# Designing an antibody Fv against FliG

Target, the bacterial flagellar motor switch protein FliG: MFEDIVKLSNIALQRTLKEVDNDVLTMALKGTNEEISNKINANISKRLQELIKENMEYMGPVRVRDVEQAQQKIVNVIRKLEDEGEIEISRGGTDEEFVV

Starting Fv: VH: EVQLVESGGGLVQPGGSLRLSCAASGFKSNFDFIHWVRQAPGKGLEWVASIYLAIGSTYYADSVKGRFTISADTSKNTAYLQMNSLRAEDTAVYYCAREYIWYGPSEDAGIHYWGQGTLVTVSS VL: DIQMTQSPSSLSASVGDRVTITCRASQDIGNALAWYQQKPGKAPKLLIYSASILESGVPSRFSGSRSGTDFTLTISSLQPEDFATYYCQQLDEDRDTLTFGQGTKVEIK

Folding the sequences together gives this model.
Amino acid sequence: MFEDIVKLSNIALQRTLKEVDNDVLTMALKGTNEEISNKINANISKRLQELIKENMEYMGPVRVRDVEQAQQKIVNVIRKLEDEGEIEISRGGTDEEFVV
Amino acid sequence: EVQLVESGGGLVQPGGSLRLSCAASGFKSNFDFIHWVRQAPGKGLEWVASIYLAIGSTYYADSVKGRFTISADTSKNTAYLQMNSLRAEDTAVYYCAREYIWYGPSEDAGIHYWGQGTLVTVSS
Amino acid sequence: DIQMTQSPSSLSASVGDRVTITCRASQDIGNALAWYQQKPGKAPKLLIYSASILESGVPSRFSGSRSGTDFTLTISSLQPEDFATYYCQQLDEDRDTLTFGQGTKVEIK
């Protein structure tokens, strides 16, 4: 589920976003909750955050179907990267970060 | 592979006009800026103008405001620089450059793709 | 407006030397600075973006660093292909304008 993106480590999320077009990310974030938006924004530049915000405002209302399709594309990227061993996903565990 | 090809340079008299084109390929999204950067013979790089392709917002160096106009036709993947009221100091190689905004927590700054340049000579 | 001061304007060096080039911003620009290499008759090539991040395909002998408003490009062991002119470039995120430093020509000694 797209909502589970908040459970990714910052490194895994950054790796995922590298494979996602910024147009897809912009559509996927339309109308999302604050937790998802905060997680994404913590992993992208301030400049990209502002461009996404501007693009969202310029788009206006969008179809829920289009948002869901964009979110599914991101979920598919996550699954592909996990299957390829490029990222690791913590399931059923804690989302603890480690300090070295 | 990203490629940029400038065209439209040439010799023009002071007060004249010239339109440069920048044809682009290989980009993945509309989060691109197109920049024009010029270099006078034997001199350094000077930013001229930018356009944000998604919205069409434009930005200009003070030295060209009111004389130059940047525009884009995203359906043709082409940007333009209309140069009017040309002066001798506008003589330069004009580079088209494309900045794609990638994700990451780092501050943005960097223009990843550059064309070969097109020479504009403003002389009597 | 943000002013950039790049120094030196030129330097002579030998293969194997450690070379440093500095850009100073007149106000805080965060990490919004890039470094470019340009050889005669060629377009600039991005070396470093976001002050310290190495562009893909650029040799690891190049590095960038920041201390406050002072930015440094370092070439740890100069190679023959590194004789070129180097430019810093800042982004004014508030105005969406760009400024290049004056350039530093690195010549063979």

Residues are numbered sequentially along each chain, not by an antibody scheme. Binder residues carry VH or VL, and unprefixed residues belong to the target.

The site is mostly helical. At the start, VH F31, VH F33, VH Y52 and VH I101 gather around L51, VH I55 lies against E54 and Y58, and VH E99 forms a salt bridge with R47.

Every structure and binding effect here is computed, not measured. Each variant is compared with the template, the best design so far.

## 1. VH Y100L

Relative to the template, is VH Y100L a tighter or a looser binder?

Prediction: Neither; affinity is about the same. In CDR-H3, the tyrosine only grazes N22, and leucine makes no lasting contact. VH Y103 gains hydrogen bonds to N22 while VH F31 loses some hydrophobic packing, shifts that may offset each other. The change is not kept.

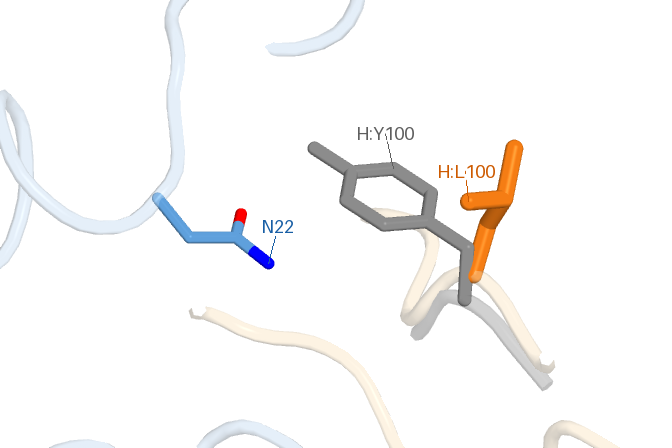
VH Y100L near N22, with the old side chain gray, the new one orange and target residues blue. These views use one predicted model apiece and draw its polar contacts as dashes; the text counts only contacts that most of the models share.

## 2. VH F31L/I55Y

Is VH F31L/I55Y going to bind the target worse?

Prediction: Yes, worse. In the template, VH F31 of CDR-H1 rests on N22, L48, L51, I52 and N55, and VH I55 of CDR-H2 on E54 and Y58. The variant cannot be placed reliably on the target, so neither change can be singled out.

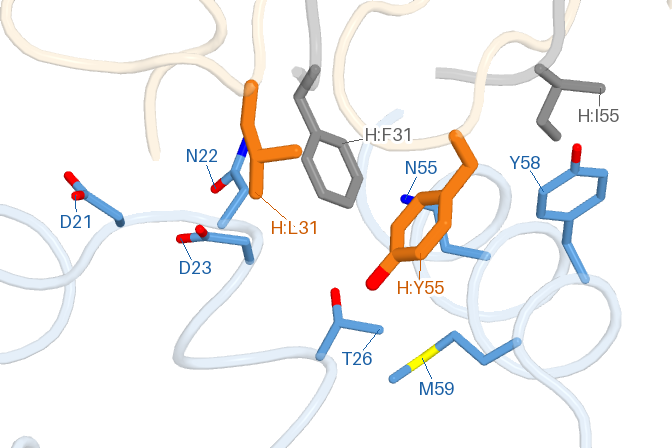
VH F31L/I55Y with target residues including N22, N55 and Y58.

## 3. VH F33T

Does VH F33T impair binding?

Prediction: Yes, binding is impaired. The CDR-H1 phenylalanine lies against R47 and L51, and no dependable pose emerges with threonine. A short, polar side chain probably covers that surface less well.

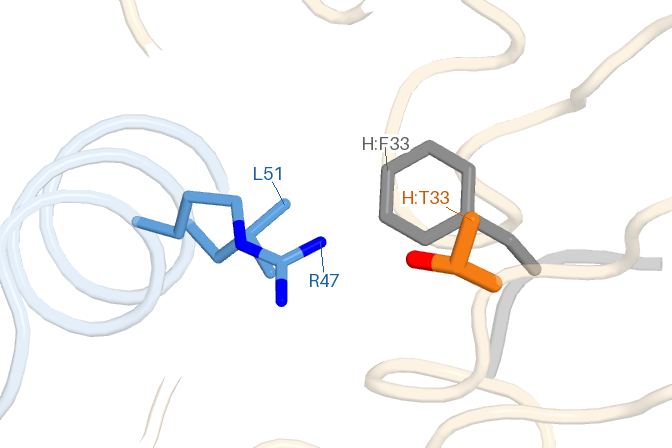
VH F33T beside R47 and L51.

## 4. VH F33L/W102E

I need a binder at least as good as the template. Does VH F33L/W102E clear that bar?

Prediction: No, it falls short. Leucine replaces the ring facing R47 and L51, and glutamate replaces a CDR-H3 tryptophan with no stable target contact. The pose becomes uncertain, and either change could be responsible.

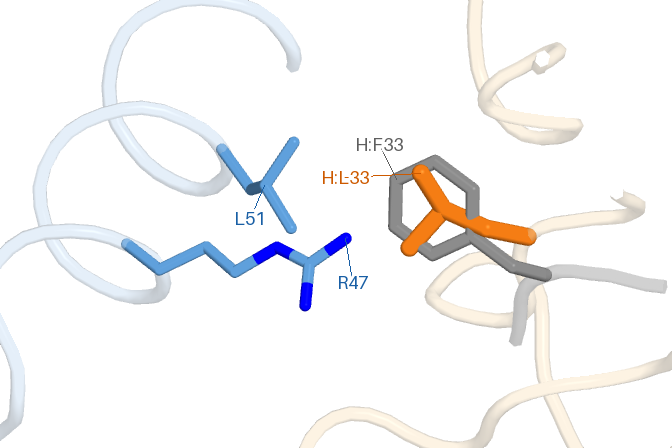
VH F33L beside R47 and L51.

## 5. VH I55M

Does VH I55M bind more tightly or more loosely than the template?

Prediction: More loosely. Isoleucine nestles against E54 and Y58, whereas methionine yields no reliable placement. Both are hydrophobic, so the compact, branched shape may be what counts.

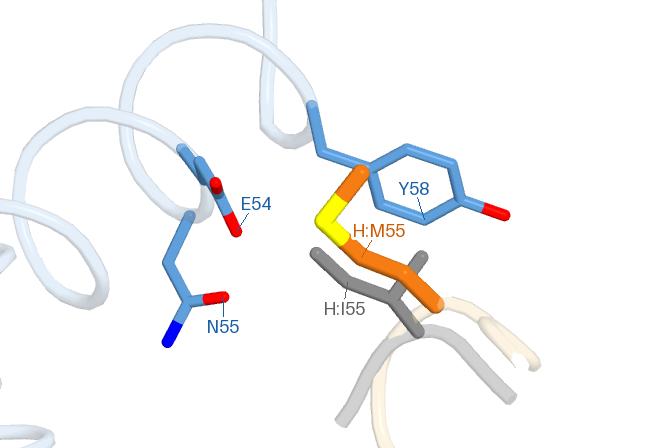
VH I55M near E54, N55 and Y58.

## 6. VH F33S

Will VH F33S bind the target worse?

Prediction: Yes, worse. Serine removes the ring that meets R47 and L51, and the pose is again unresolved. Together with the threonine result, this suggests a need for nonpolar bulk here.

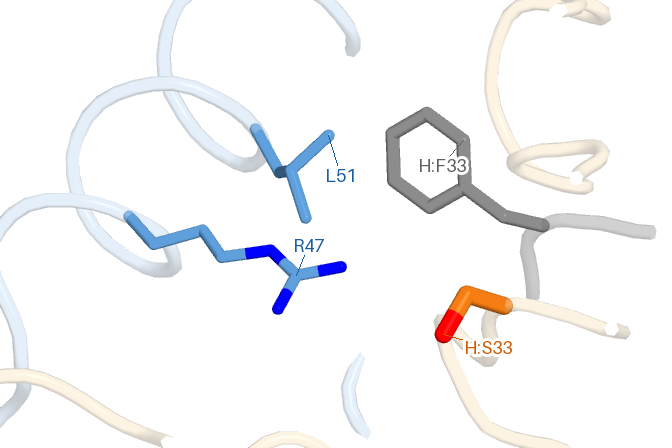
VH F33S beside R47 and L51.

## 7. VH F31Q

Does VH F31Q impair binding?

Prediction: No; binding is left about intact. Glutamine gives up the ring's contacts with L48, L51 and I52, but touches N22 and D23 and hydrogen-bonds to N55. The backbone hydrogen bond to N22 now comes from the target's pairing with VH Y103 rather than VH I101. Polar contacts appear able to stand in for hydrophobic ones here, but the template stays.

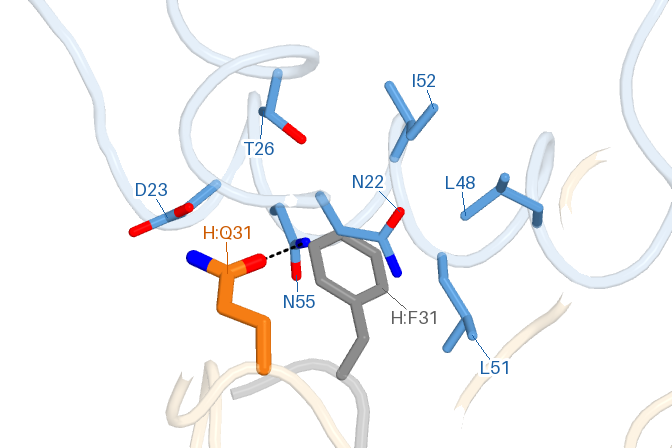
VH F31Q among N22, D23, L48, L51, I52 and N55.

## 8. VH P105M

Is VH P105M at least as good as the template?

Prediction: Yes, and it surpasses it. This CDR-H3 residue trades proline's contact with Q14 for methionine's with N43. The longer side chain may help the loop settle, though one exchanged contact does not fully explain the gain. This variant becomes the template.

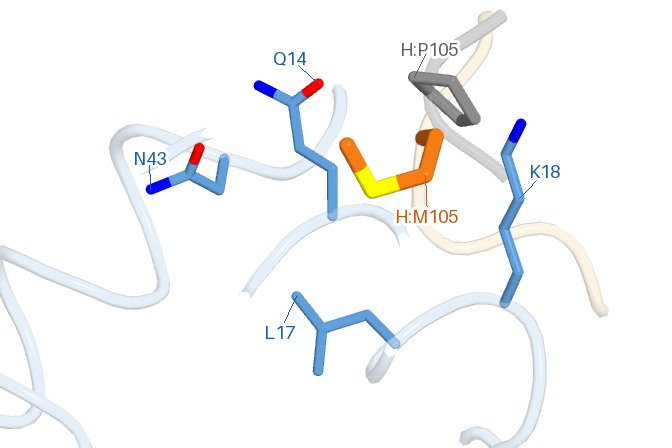
VH P105M with Q14, L17, K18 and N43, the old binder laid onto the new pose.

## 9. VH Y52G/I101M

Is VH Y52G/I101M a tighter or a looser binder?

Prediction: Much looser. Both original side chains touch L51. VH Y52, in CDR-H2, also hydrogen-bonds to N55, and the VH I101 backbone to N22. The variant has no trustworthy pose. Disturbing two partners of L51 at once is a plausible cause.

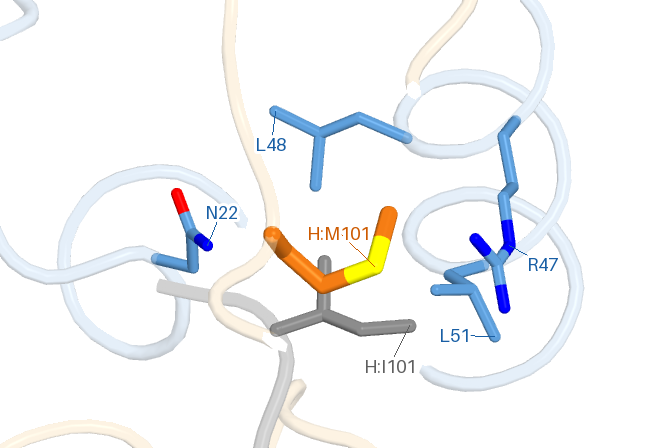
VH I101M near N22, R47, L48 and L51.

## 10. VH I55M with VL L91W

Is VH I55M with VL L91W going to bind worse?

Prediction: Yes, far worse. Methionine again replaces the isoleucine at E54 and Y58, and tryptophan replaces the CDR-L3 leucine against R47. No clear pose results. The larger ring might crowd R47, but methionine was already unfavorable alone on the earlier template.

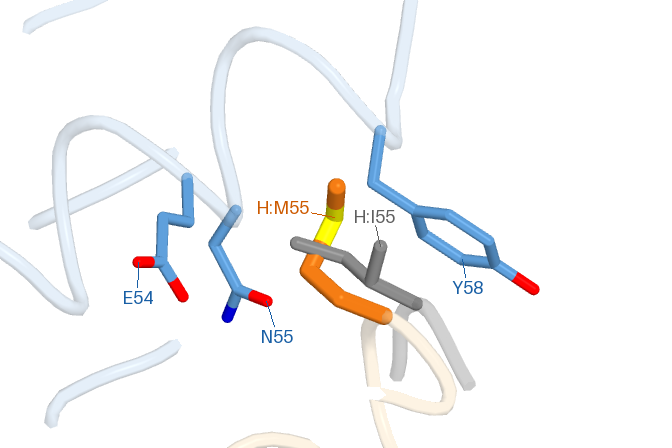
VH I55M near E54, N55 and Y58.

## 11. VH I55S/E99D

Does VH I55S/E99D impair binding?

Prediction: Yes, severely. Serine offers less surface to E54 and Y58, and aspartate shortens the CDR-H3 acid that pairs with R47. Either might explain the loss, but the pose is too uncertain to say.

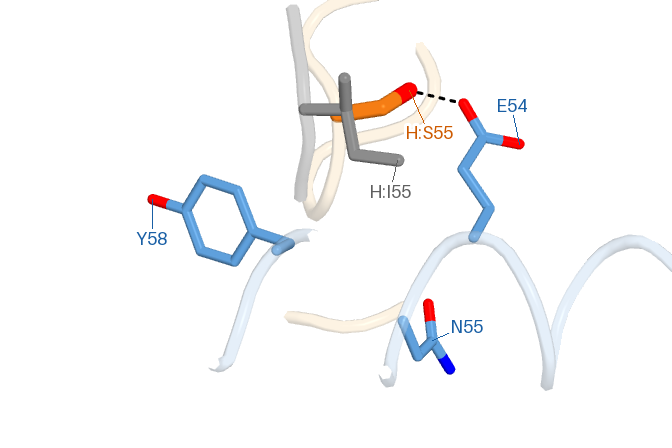
VH I55S near E54, N55 and Y58.

## 12. VH I55T/Y103S

Does VH I55T/Y103S clear the bar set by the template?

Prediction: Yes, and surpasses it. Threonine is branched like isoleucine and keeps the packing on E54 and Y58, while adding a hydrogen bond to E54. VH S57 gains one to E54 too. In CDR-H3, a tyrosine that only brushes N22 and L48 becomes a serine that hydrogen-bonds to the V20 backbone. Both changes may contribute, and both enter the template.

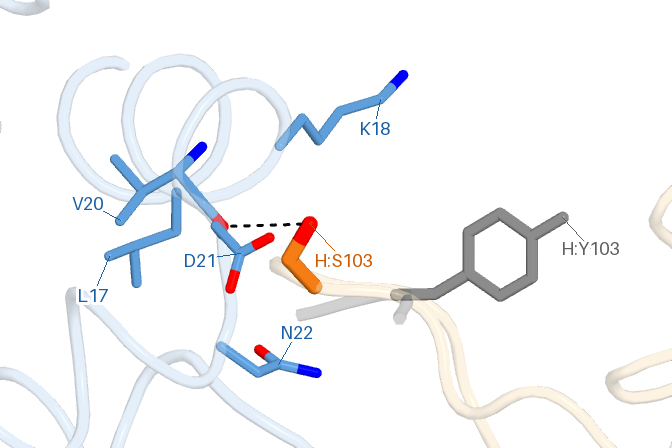
VH Y103S near L17, K18, V20, D21 and N22.

## 13. VH Y52F

Relative to the template, is VH Y52F tighter or looser?

Prediction: Tighter. Phenylalanine stays on L51 but loses tyrosine's contacts with E54 and N55, including the N55 hydrogen bond. VH T55 now touches N55, while VH N30 and VH F31 leave D23. These contacts do not readily explain the gain; perhaps the hydroxyl does not repay the cost of shedding water. The change is carried forward.

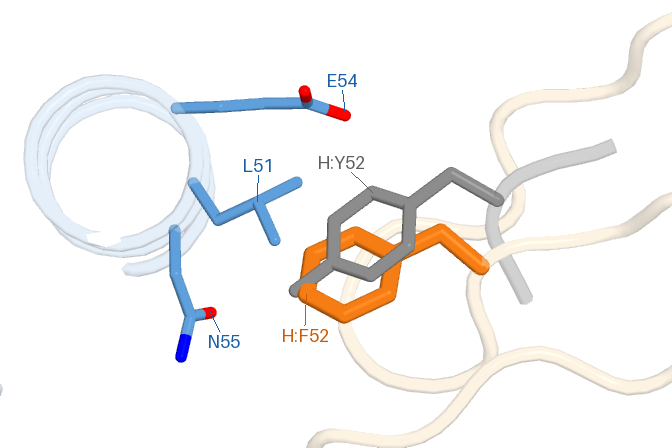
VH Y52F beside L51, E54 and N55.

## 14. VH T55Y

Will VH T55Y bind the target worse?

Prediction: Yes, worse. Tyrosine still lies against E54, N55 and Y58, but the hydrogen bonds to E54 from this position and VH S57 disappear. New bonds to R47 from VH D108 and VL D96 apparently do not compensate.

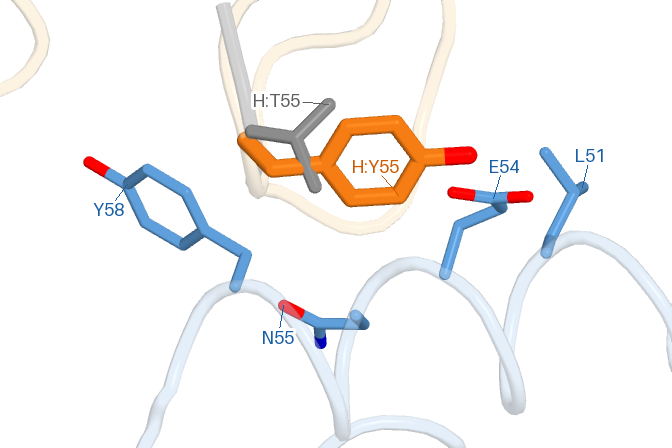
VH T55Y with L51, E54, N55 and Y58.

## 15. VH I101N

Does VH I101N impair binding?

Prediction: Yes, binding is impaired. Asparagine retains the backbone hydrogen bond to N22 but loses the packing on L51, suggesting that the hydrophobic side chain matters in its own right.

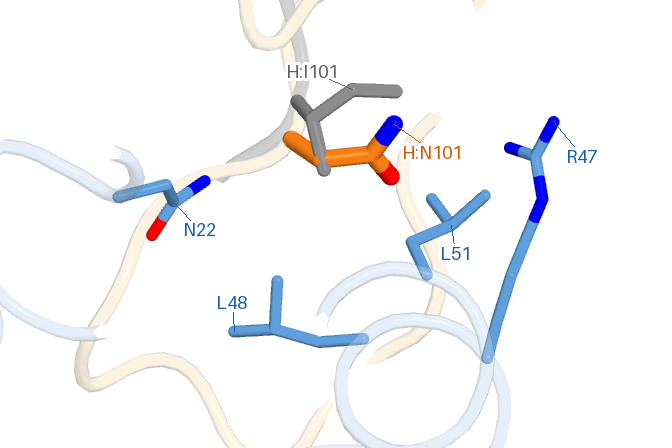
VH I101N near N22, R47, L48 and L51.

## 16. VH T55K

I need to match the template. Does VH T55K manage that?

Prediction: No, it falls far short. Lysine touches E54 but forms no salt bridge, and it loses threonine's hydrogen bond and its contacts with N55 and Y58. Opposite charge seems a poor substitute for a compact fit.

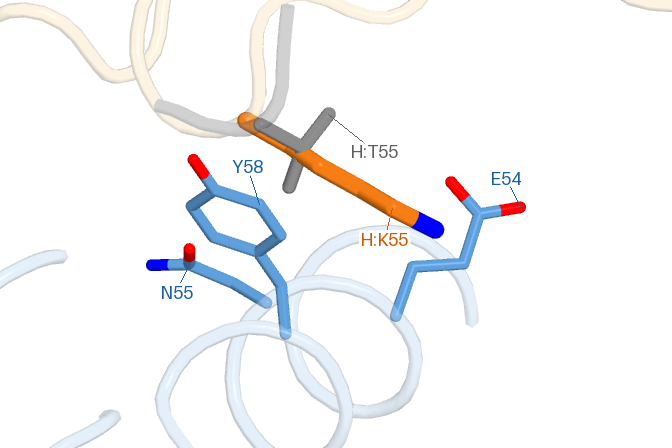
VH T55K near E54, N55 and Y58.

## 17. VH M105P with VL D96E

Is VH M105P with VL D96E a tighter or a looser binder?

Prediction: Tighter. The restored proline keeps Q14 but drops methionine's contacts with N43 and I44. In CDR-L3, an aspartate with no consistent contact becomes a glutamate that forms a salt bridge with R47, and VL E93 also comes against R47. The longer acid's reach is a plausible explanation, though neither change is tested alone. Both are kept.

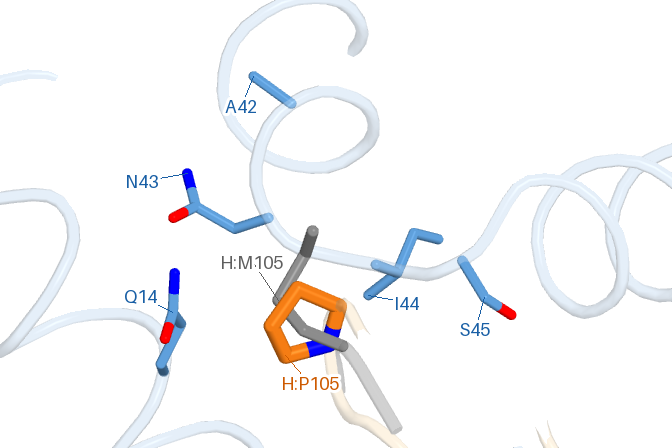
VH M105P with Q14, A42, N43, I44 and S45.

## What does this target want from a binder?

The best design carries VH Y52F/I55T/Y103S and VL D96E. It is predicted to bind far better than the starting Fv, with a confidently modelled interface.

Final Fv: VH: EVQLVESGGGLVQPGGSLRLSCAASGFKSNFDFIHWVRQAPGKGLEWVASIFLATGSTYYADSVKGRFTISADTSKNTAYLQMNSLRAEDTAVYYCAREYIWSGPSEDAGIHYWGQGTLVTVSS VL: DIQMTQSPSSLSASVGDRVTITCRASQDIGNALAWYQQKPGKAPKLLIYSASILESGVPSRFSGSRSGTDFTLTISSLQPEDFATYYCQQLDEDRETLTFGQGTKVEIK

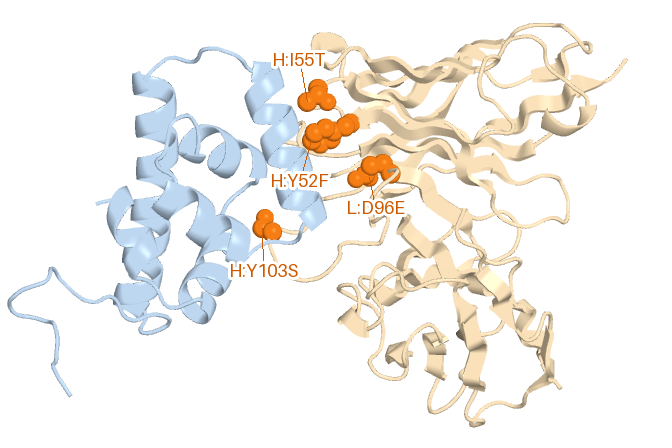
The final complex, with the target pale blue, the binder pale orange and side chains that differ from the start as orange spheres.

The predictions favor nonpolar cover for L51 from VH F33, VH F52 and VH I101. VH F31 joins them, although glutamine does about as well there. Around R47, they favor acids: VH E99, VH D108 and VL E96 form salt bridges, with VL L91 and VL E93 alongside.

At E54 and Y58, the preference is for a compact, branched residue, with VH T55 and VH S57 hydrogen-bonding to E54. CDR-H3 adds hydrogen bonds to N22 through VH S103 and the VH I101 backbone, and to the S45 backbone through VH G104. Proline and methionine each appear in improved variants at VH position 105.

The predictions argue against small polar residues at VH position 33, asparagine at VH position 101, and long or bulky side chains at VH position 55.